# A helical minibinder against an Aeromonas McjB domain

A phenylalanine on one of the target's helices offers its ring to the binder, at a site where charged side chains mingle with hydrophobic loop residues. The target is a microcin J25-processing protein McjB C-terminal domain-containing protein from Aeromonas, possibly just one domain of it.

Target sequence: MNIVELKKHVSDFRGALDRLDWFSMPSNFRKFPLGTCGAISDILAEHLYKQGIQEIEYVSGVSCQHRQNSHAWLEIAGYIIDITADQFPDCNEPVIVTDDHTWHHRFKESVRRPAGFLNGFKSTSRPTLNAVRDLNIVYKAALACL

Starting binder: LAGLSPRELARALLERFRRKLERFRRAGRASRETAERAEFQFAKALRRARAAGKDQEYLRRLYDSFDRESDERLRRRQ

In silico complex, binder last:
């Protein structure tokens, strides 16, 4: 896997998400990236699978400092891929692709599973506000904006 | 607000939201931390919308969305 190509795919997809009219998307996504990290991670993973990238993990954790706060991202071969970290005050990067886990260690890991929302993924760890239908609406809209 | 550039409009909308949050804080319906967090989230949302080239109508809809949500959340606090 080429890291430069990975960064390009991830950046292009975040750019497409930024271009969406979020008011026409399912209402739980209106404040993207705020509150959408789990769903967006699974949606991004489906795009990356289509690019031939494999073994994508969904990871989520609970803030060590503020237990009511959680966050989710992707991991591939020891790299963190996070396109919703800019929902937090101390991050202004819309795209994180890094093997430096320091920032993410603020979350105590609680879930690690294969990423994606298609092809038989069934788990209580999936976000309950992100029915497969709603994720697919956002996913297809993002693909149209690439 | 008519005739403002996107940057000027965003600044005006943010200031309007700040004044609203200060009223909630003075009324005891929001903590300082809660008000600062809400302001920060709106400021970031405005910045992202401008960077993505959203027009004035989208920025106003964004304000309305944040304004409505703050009313819903802070109306219930004691």
């Amino acid at each position: 896997m080429n890291i430069v190509e990975l960064k390009k795919h991830v950046s292009d997809f975040r750019g497409a998400l930024d271009r969406l009219d979020w008011f026409s998307m399912p209402s739980n996504f209106r404040k993207f990236p705020l509150g959408t990290c789990g769903a967006i991670s699974d949606i991004l993973a489906e795009h990356l699978y289509k690019q031939g990238i494999q073994e994508i993990e969904y990871v989520s954790g609970v803030s060590c400092q503020h237990r009511q706060n959680s966050h989710a991202w992707l991991e591939i071969a020891g790299y963190i891929i996070d396109i919703t970290a800019d929902q937090f005050p101390d991050c202004n990067e819309p795209v994180i692709v890094t093997d430096d886990h320091t920032w993410h260690h603020r979350f105590k890991e609680s879930v690690r599973r294969p990423a994606g929302f298609l092809n038989g993924f069934k788990s209580t760890s999936r976000p309950t506000l992100n029915a497969v239908r709603d994720l697919n609406i956002v996913y297809k809209a993002a693909l149209a904006c690439l | 607000l008519a005739g403002l550039s996107p940057r000027e409009l965003a600044r005006a909308l943010l200031e309007r939201f700040r004044r609203k949050l200060e009223r909630f804080r003075r009324a005891g319906r929001a903590s300082r931390e809660t008000a600062e967090r809400a302001e920060f989230q709106f400021a970031k949302a405005l910045r992202r919308a401008r960077a993505a080239g959203k027009d004035q109508e989208y920025l106003r809809r964004l304000y309305d969305s944040f304004d409505r949500e703050s009313d819903e959340r802070l109306r219930r606090r004691q």

The binder's helix 3 covers that ring, target Phe23, and reaches target Lys31. Helix 2 lies across target Pro33, Leu34 and the stretch from Asp86 to Cys91, while the loop between these helices meets the target backbone around Arg19.

Every structure and binding verdict here comes from computation, with no experiment behind it. Each candidate adds mutations to the incumbent, the best design so far. Mutated residues always belong to the binder.

## Candidate 1: Arg48Lys/Tyr58Phe/Phe66Ala

Arg48 in helix 2 rests on target Pro33, near the like-charged Arg14. In helix 3, Tyr58 lies against target Asp21 and Phe23, and Phe66 against Lys31. Predicted affinity decreases sharply. The binder cannot be placed reliably, perhaps because trimming these side chains together removes too much contact surface.

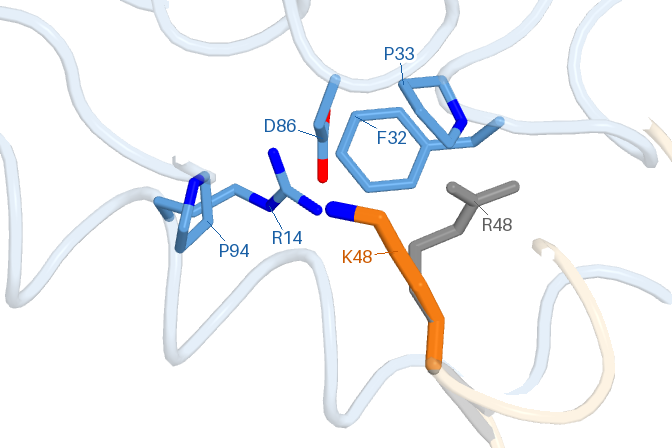
Arg48Lys on the incumbent's pose, with the old side chain gray, the new one orange, and target residues including Arg14 and Pro33 blue. Here and below, any dashes link polar atoms that lie close in one sampled model; the text goes by what most predictions agree on, which may be fewer bonds.

## Candidate 2: Phe40Asp/Glu69Asp

Phe40 in helix 2 contacts target Phe88 and Pro89, while Glu69 in helix 3 forms a salt bridge with target Lys31. The result is a large predicted gain, and both mutations carry forward.

Asp40 keeps the Pro89 contact, and Asp69 only grazes Lys31. The new interactions arise elsewhere: binder Arg37 meets target Phe88, and binder Arg48 contacts target Asp18 and hydrogen-bonds to the Phe32 backbone. Shorter side chains may let helix 2 settle better, though neither mutation can take the credit alone.

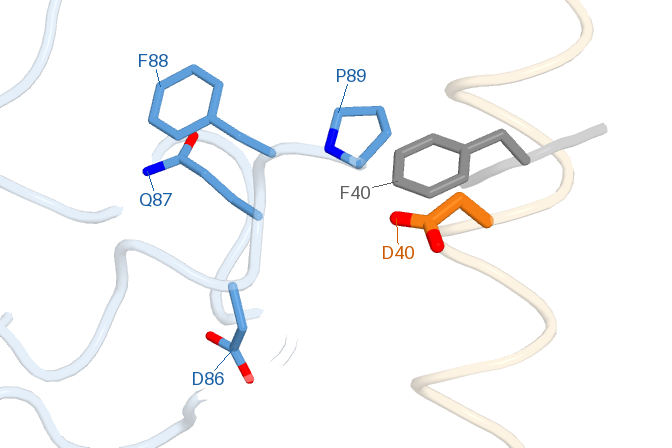
Phe40Asp beside target Asp86, Gln87, Phe88 and Pro89.

## Candidate 3: Pro6Leu/Lys54His

Pro6 in helix 1 has no lasting target contact, whereas Lys54 in the loop hydrogen-bonds to the backbone of target Arg19. The pair is computed to be strongly unfavorable. The binder docks differently, with Leu6 brushing target Ser70 and His54 brushing target Asp42, Tyr58 and Arg113. Histidine, shorter and mostly neutral, may be unable to replace lysine's backbone bond.

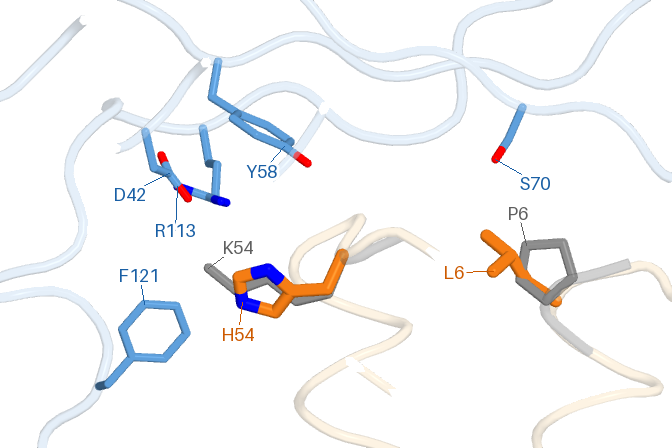
Lys54His and Pro6Leu near target Asp42, Tyr58, Ser70 and Arg113, with the incumbent overlaid on the candidate's pose.

## Candidate 4: Gln41Leu/Lys54His/Arg73Glu

Gln41 in helix 2 touches target Leu34 and Gln87 and hydrogen-bonds to the backbone of Asp86 and Gln87. Lys54 holds the target Arg19 backbone, and Arg73 in helix 3 has no regular partner. A large predicted loss follows. The pose shifts, Leu41 and Glu73 sit clear of the target, and binder Arg37 and Arg48 lose Phe88 and Asp18, respectively. His54 skims the same patch as in candidate 3, suggesting a shared cause.

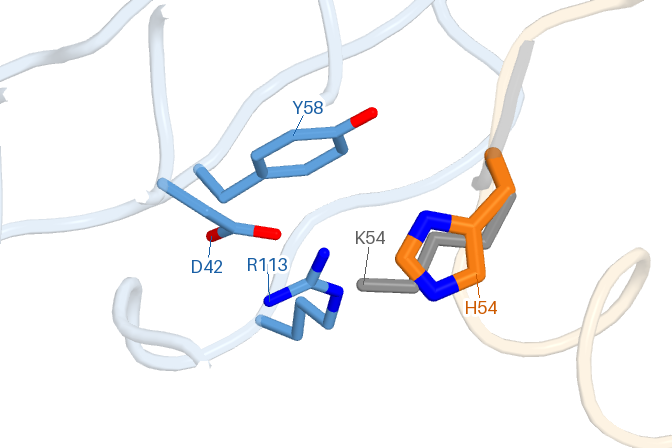
Lys54His near target Asp42, Tyr58 and Arg113, with the incumbent overlaid on the candidate's pose.

## Candidate 5: Ser5Thr/Gln41Leu/Lys54His

Ser5 lies off the interface in the opening loop, while Gln41 and Lys54 both bond to target backbone. Predicted affinity again decreases steeply. In a different pose, Thr5 grazes target Arg67 and Gln68, Leu41 finds no steady partner, and His54 returns to the target Asp42 patch. That recurrence makes Lys54His the leading suspect.

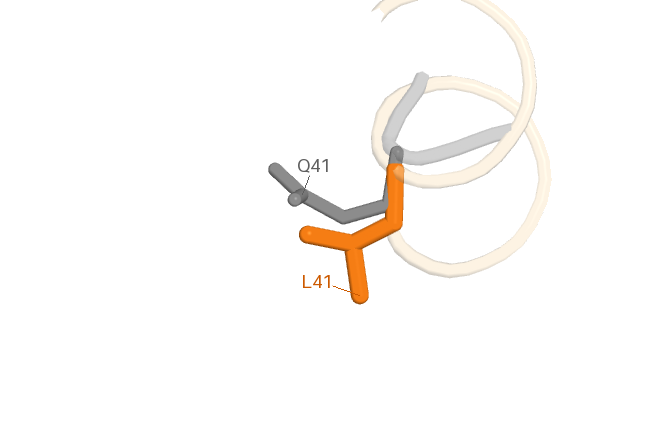
Gln41Leu with the incumbent overlaid on the candidate's pose and no target residue near enough to draw.

## Candidate 6: Gln41Ser/Lys54Arg/Tyr58Phe

Each original side chain bonds to target backbone: Gln41 at Asp86 and Gln87, Lys54 at Arg19, and Tyr58 at Trp22. The predicted loss is large. The binder relocates, with Ser41 just reaching target Ser125, Arg54 salt-bridging Asp42 near the like-charged Arg113, and Phe58 against Ala131 and Leu135. These contacts apparently cannot make up for the original hydrogen bonds.

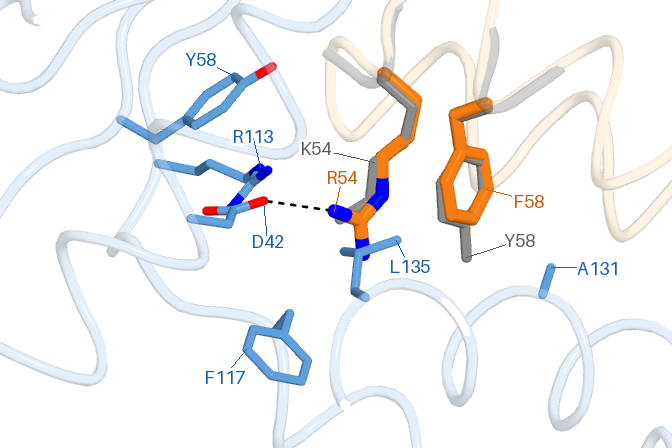
Lys54Arg and Tyr58Phe among target Asp42, Arg113, Ala131 and Leu135, with the incumbent overlaid on the candidate's pose.

## Candidate 7: Ala52Glu/Lys54Thr/Leu62Gln

Ala52, late in helix 2, and Lys54 both engage target Arg19, and Leu62 in helix 3 leans on target Phe23. This combination is computed to be highly unfavorable, and no dependable pose emerges. Threonine probably lacks lysine's reach, while the other mutations put polar groups where nonpolar ones fit.

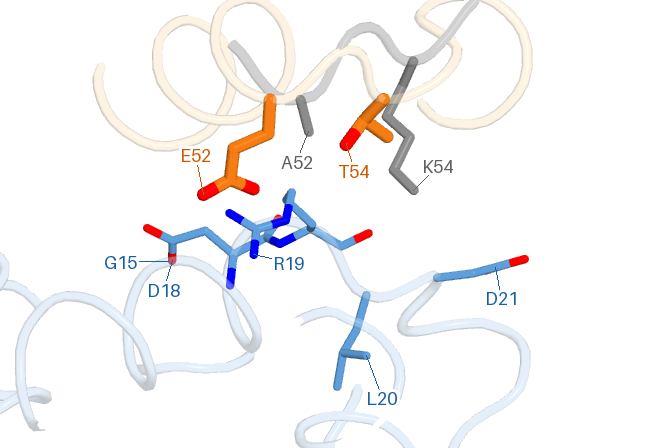
Lys54Thr and Ala52Glu on the incumbent's pose, beside target Asp18, Arg19 and Leu20.

## Candidate 8: Gln41Tyr/Lys44Met

Gln41 sits against target Leu34 and Gln87. One helical turn along, Lys44 hydrogen-bonds to the backbone of target Asp86, Phe88 and Cys91. Predicted affinity decreases greatly. Tyr41 touches Leu34 and Met44 touches Gln87, but neither bonds to backbone. Binder Arg48 gains a bond to the Asp86 backbone yet loses Asp18, and binder Arg37 leaves Phe88 and Pro89. Methionine has no ammonium group to offer carbonyl oxygens, which plausibly contributes.

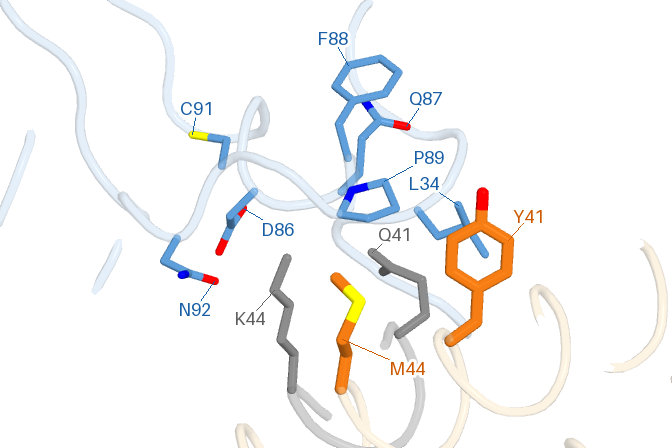
Lys44Met and Gln41Tyr facing target Leu34, Asp86, Gln87, Phe88 and Cys91.

## Candidate 9: Lys44Tyr/Lys54Ala/Leu62Ile

Both lysines donate hydrogen bonds to target backbone, and Leu62 contacts target Phe23. The candidate shows a large predicted loss. Its placement is uncertain, as might be expected when anchors on separate target patches disappear together.

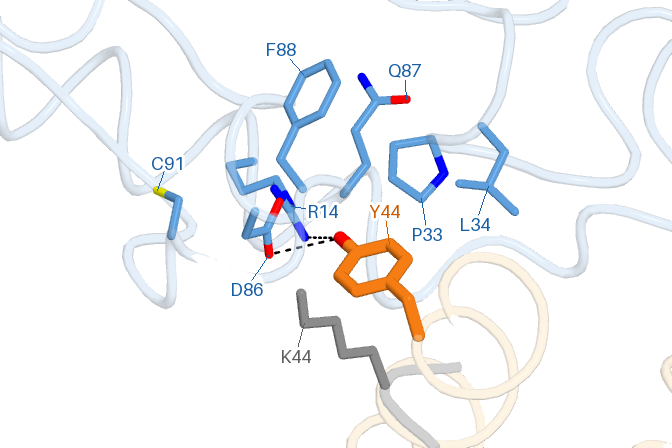
Lys44Tyr with target Pro33, Asp86, Phe88 and Cys91.

## Candidate 10: Arg61Trp/Leu62Thr

Arg61 and Leu62, neighbors in helix 3, both press against target Phe23. Replacing them is computed to be very unfavorable. There is no trustworthy pose to inspect, but a bulky indole beside a small polar threonine may fit the ring less well than the original flexible chains.

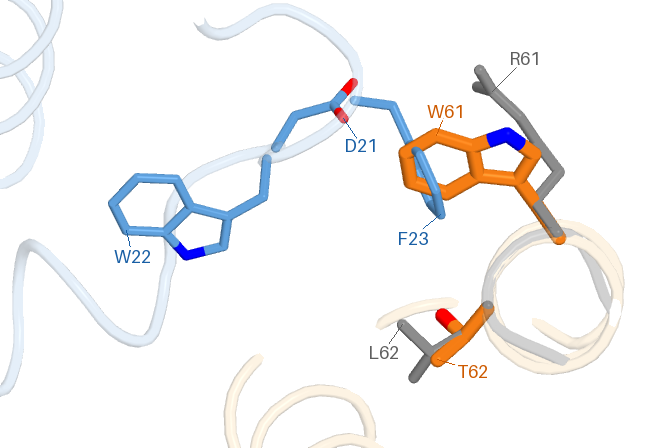
Arg61Trp and Leu62Thr on the incumbent's pose, by target Asp21, Trp22 and Phe23.

## Candidate 11: Lys44Arg/Tyr58Phe

Lys44 bonds to the backbone around target Phe88, and Tyr58 covers target Asp21 and Phe23 while bonding to the Trp22 backbone. Predicted affinity decreases sharply. The binder moves, leaving Arg44 without a stable contact and Phe58 on target Phe121. Keeping charge and aromaticity is insufficient here, which suggests that lysine's compact tip, tyrosine's hydroxyl or both matter.

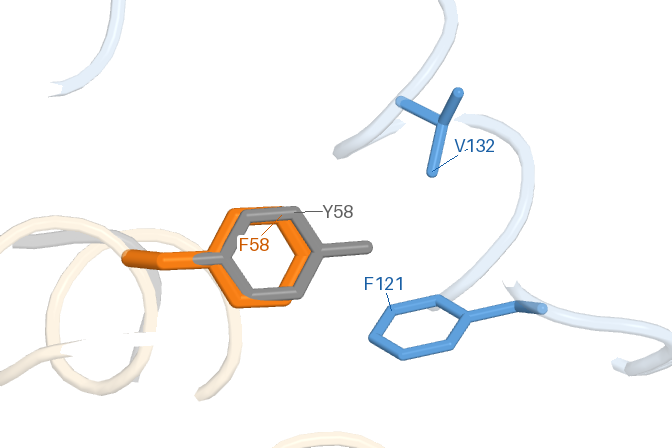
Tyr58Phe near target Phe121 and Val132, with the incumbent overlaid on the candidate's pose.

## Candidate 12: Gln41Phe/Lys44Asn/Tyr58Trp

Gln41 and Lys44 grip the target backbone from Asp86 onward, and Tyr58 does so at Trp22. The outcome is a heavy predicted loss, with no well-defined binding mode. The hydrogen bonds probably suffer, since phenylalanine has no side-chain donor, asparagine is short, and tryptophan holds its donor elsewhere.

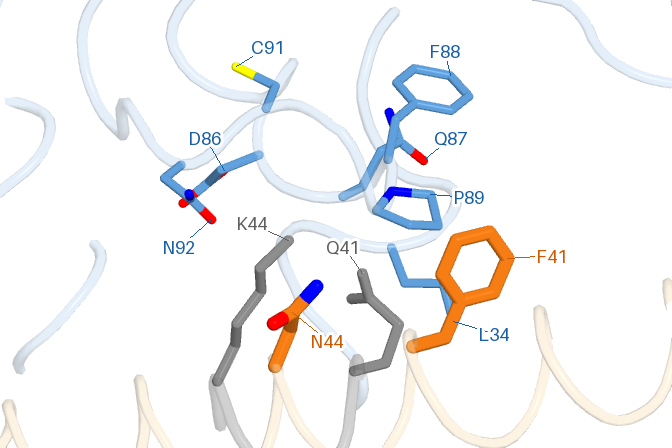
Gln41Phe and Lys44Asn with target Leu34, Asp86, Gln87, Phe88 and Cys91.

## Candidate 13: Arg48Leu/Arg61Val

Arg48 contacts target Asp18 and Pro33 and bonds to the Phe32 backbone, close to the positive Arg14. Arg61 lies on target Phe23. The mutations are computed to be strongly unfavorable, and the pose is unresolved. Any relief of charge repulsion seems outweighed by the loss of arginine's length and hydrogen bonding.

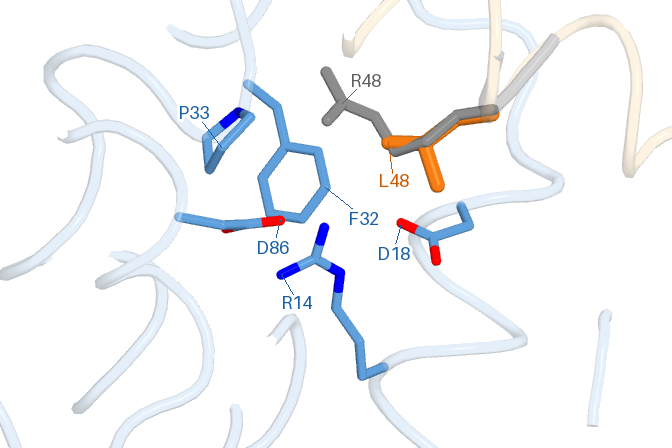
Arg48Leu on the incumbent's pose, among target Arg14, Asp18, Phe32 and Pro33.

## Candidate 14: Gln41Leu/Asp55Ser/Arg73Glu

Gln41 contacts target Leu34 and Gln87 and bonds to the nearby backbone. Asp55 in the loop and Arg73 have no persistent target partners. Predicted affinity increases, and all three mutations join the incumbent.

Leu41 gives up the hydrogen bonds but stays against Leu34 and Gln87, a reasonable setting for an aliphatic chain. Ser55 and Glu73 remain off the interface, while binder Asp69 gains a salt bridge with target Arg30. The contributions cannot be separated. However, candidate 4 also carries Gln41Leu/Arg73Glu, which strengthens the case against its Lys54His.

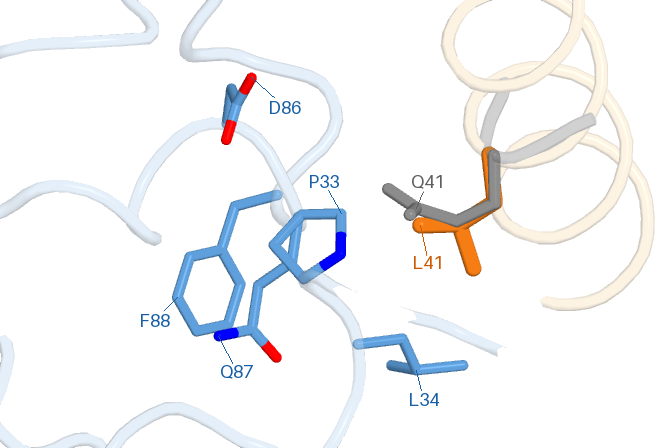
Gln41Leu beside target Pro33, Leu34, Asp86 and Gln87.

## Candidate 15: Tyr58Ile/Phe66Trp

Tyr58 engages target Asp21, Trp22 and Phe23, and Phe66 lies along target Lys31. A large predicted loss results, and the binder finds no convincing position. Isoleucine lacks both ring and hydroxyl, and tryptophan may crowd Lys31, so either could be responsible.

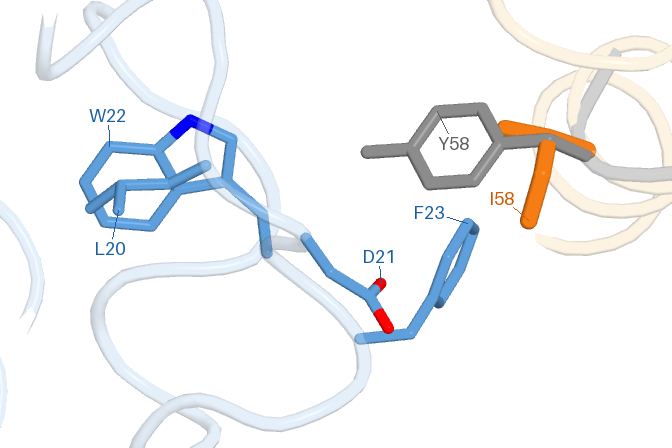
Tyr58Ile with target Leu20, Asp21, Trp22 and Phe23.

## Candidate 16: Ser5Thr/Ser70Val

Neither Ser5 nor Ser70, in helix 3, touches the target consistently. Predicted affinity is essentially unchanged, so the incumbent stays. Thr5 and Val70 are likewise out of contact, which probably explains the tie, although binder Ser65 now rests on target Phe23.

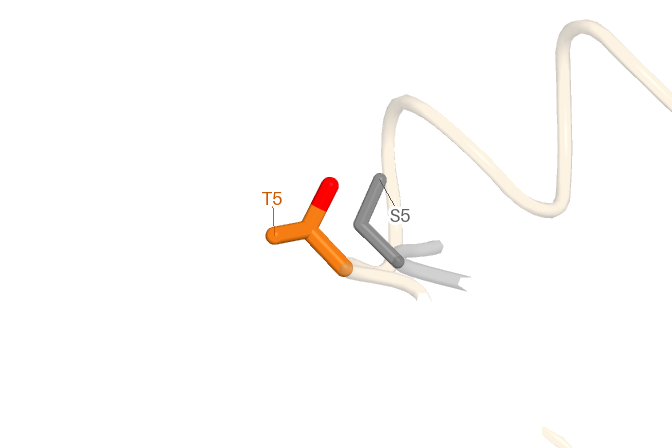
Ser5Thr, with no target residue close enough to draw.

## Candidate 17: Lys44Tyr/Arg61Tyr/Ser65Trp

Lys44 makes its backbone bonds and touches target Asn92, Arg61 contacts target Phe23, and Ser65 in helix 3 skims Phe23, Arg30 and Lys31. The aromatic set is computed to be highly unfavorable. No reliable pose remains, possibly because the rings add crowding while the lysine anchor is removed.

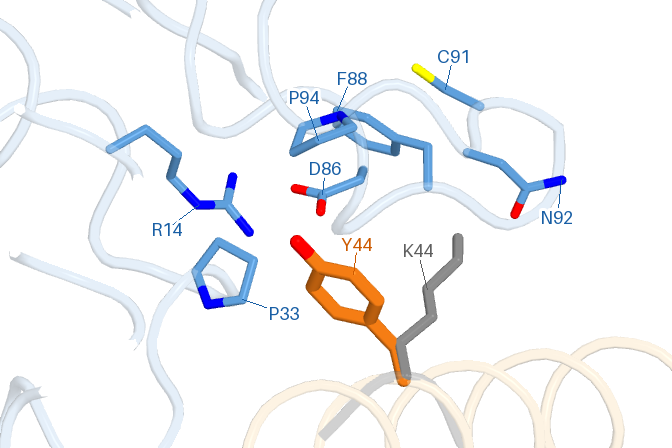
Lys44Tyr on the incumbent's pose, near target Asp86, Phe88, Cys91 and Asn92.

## Candidate 18: Asp40Pro/Leu41Gly

Asp40 meets target Pro89, and Leu41 meets target Leu34 and Gln87. Predicted affinity decreases steeply. Neither new residue holds a contact, and helix 2 trades partners: binder Lys44 bonds to target Asn92, Arg48 exchanges the Phe32 backbone for Pro33 and an Asp86 salt bridge, and binder Arg37 and Ala52 release Pro89 and Arg19. Proline and glycine both tend to destabilize helices, which may explain how far the disturbance spreads.

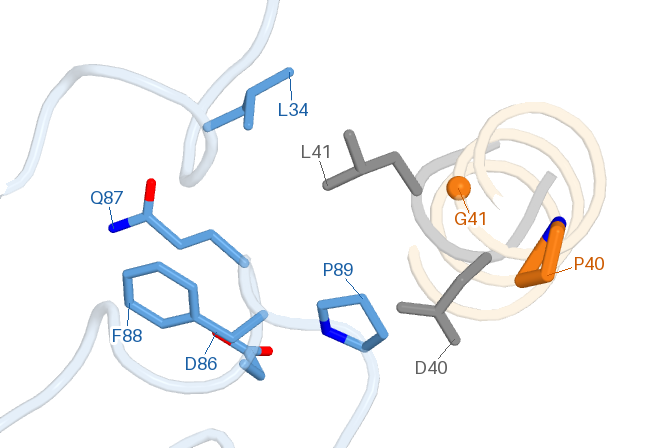
Asp40Pro and Leu41Gly opposite target Leu34, Gln87 and Pro89.

## The resulting design

Candidate 14 is the best overall, carrying Phe40Asp/Gln41Leu/Asp55Ser/Glu69Asp/Arg73Glu. It shows a large predicted gain over the start, and its interface is modelled with confidence.

Final binder: LAGLSPRELARALLERFRRKLERFRRAGRASRETAERAEDLFAKALRRARAAGKSQEYLRRLYDSFDRDSDEELRRRQ

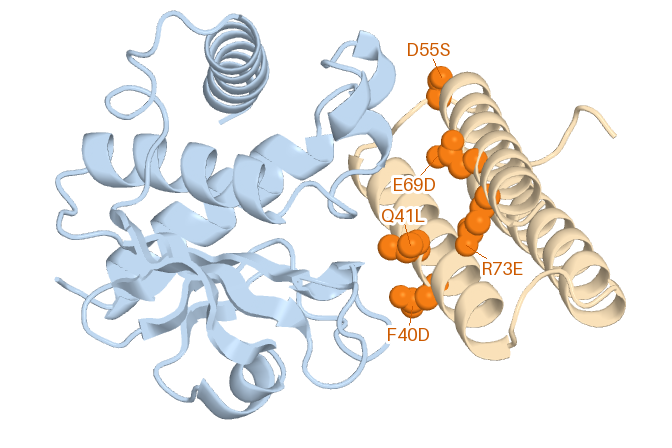
The whole complex, with the target pale blue, the binder pale orange and side chains that differ from the start as orange spheres.

## What this target wants from a binder

The predictions favor side chains that hydrogen-bond to target backbone: Lys44 to Asp86, Phe88 and Cys91; Arg48 to Phe32; Lys54 to Arg19 and Leu20; and Tyr58 to Trp22. Every candidate that replaces one shows a large predicted loss, although each carries other mutations, so individual roles remain inferences.

Around these anchors, the favored binder surrounds target Phe23 with the ring of Tyr58 and the flexible chains of Arg61 and Leu62. It sets aromatic Phe66 against target Lys31, small Ala52 against Arg19, and acidic Asp69 by Arg30 and Lys31. On helix 2, Arg37 and a short Asp40 meet target Pro89, while a medium-sized leucine or glutamine at position 41 suits target Leu34 and Gln87.

The predictions argue against swapping the anchors, even for similar residues, against reshaping the cluster around target Phe23, and against placing proline and glycine in the binding face of helix 2.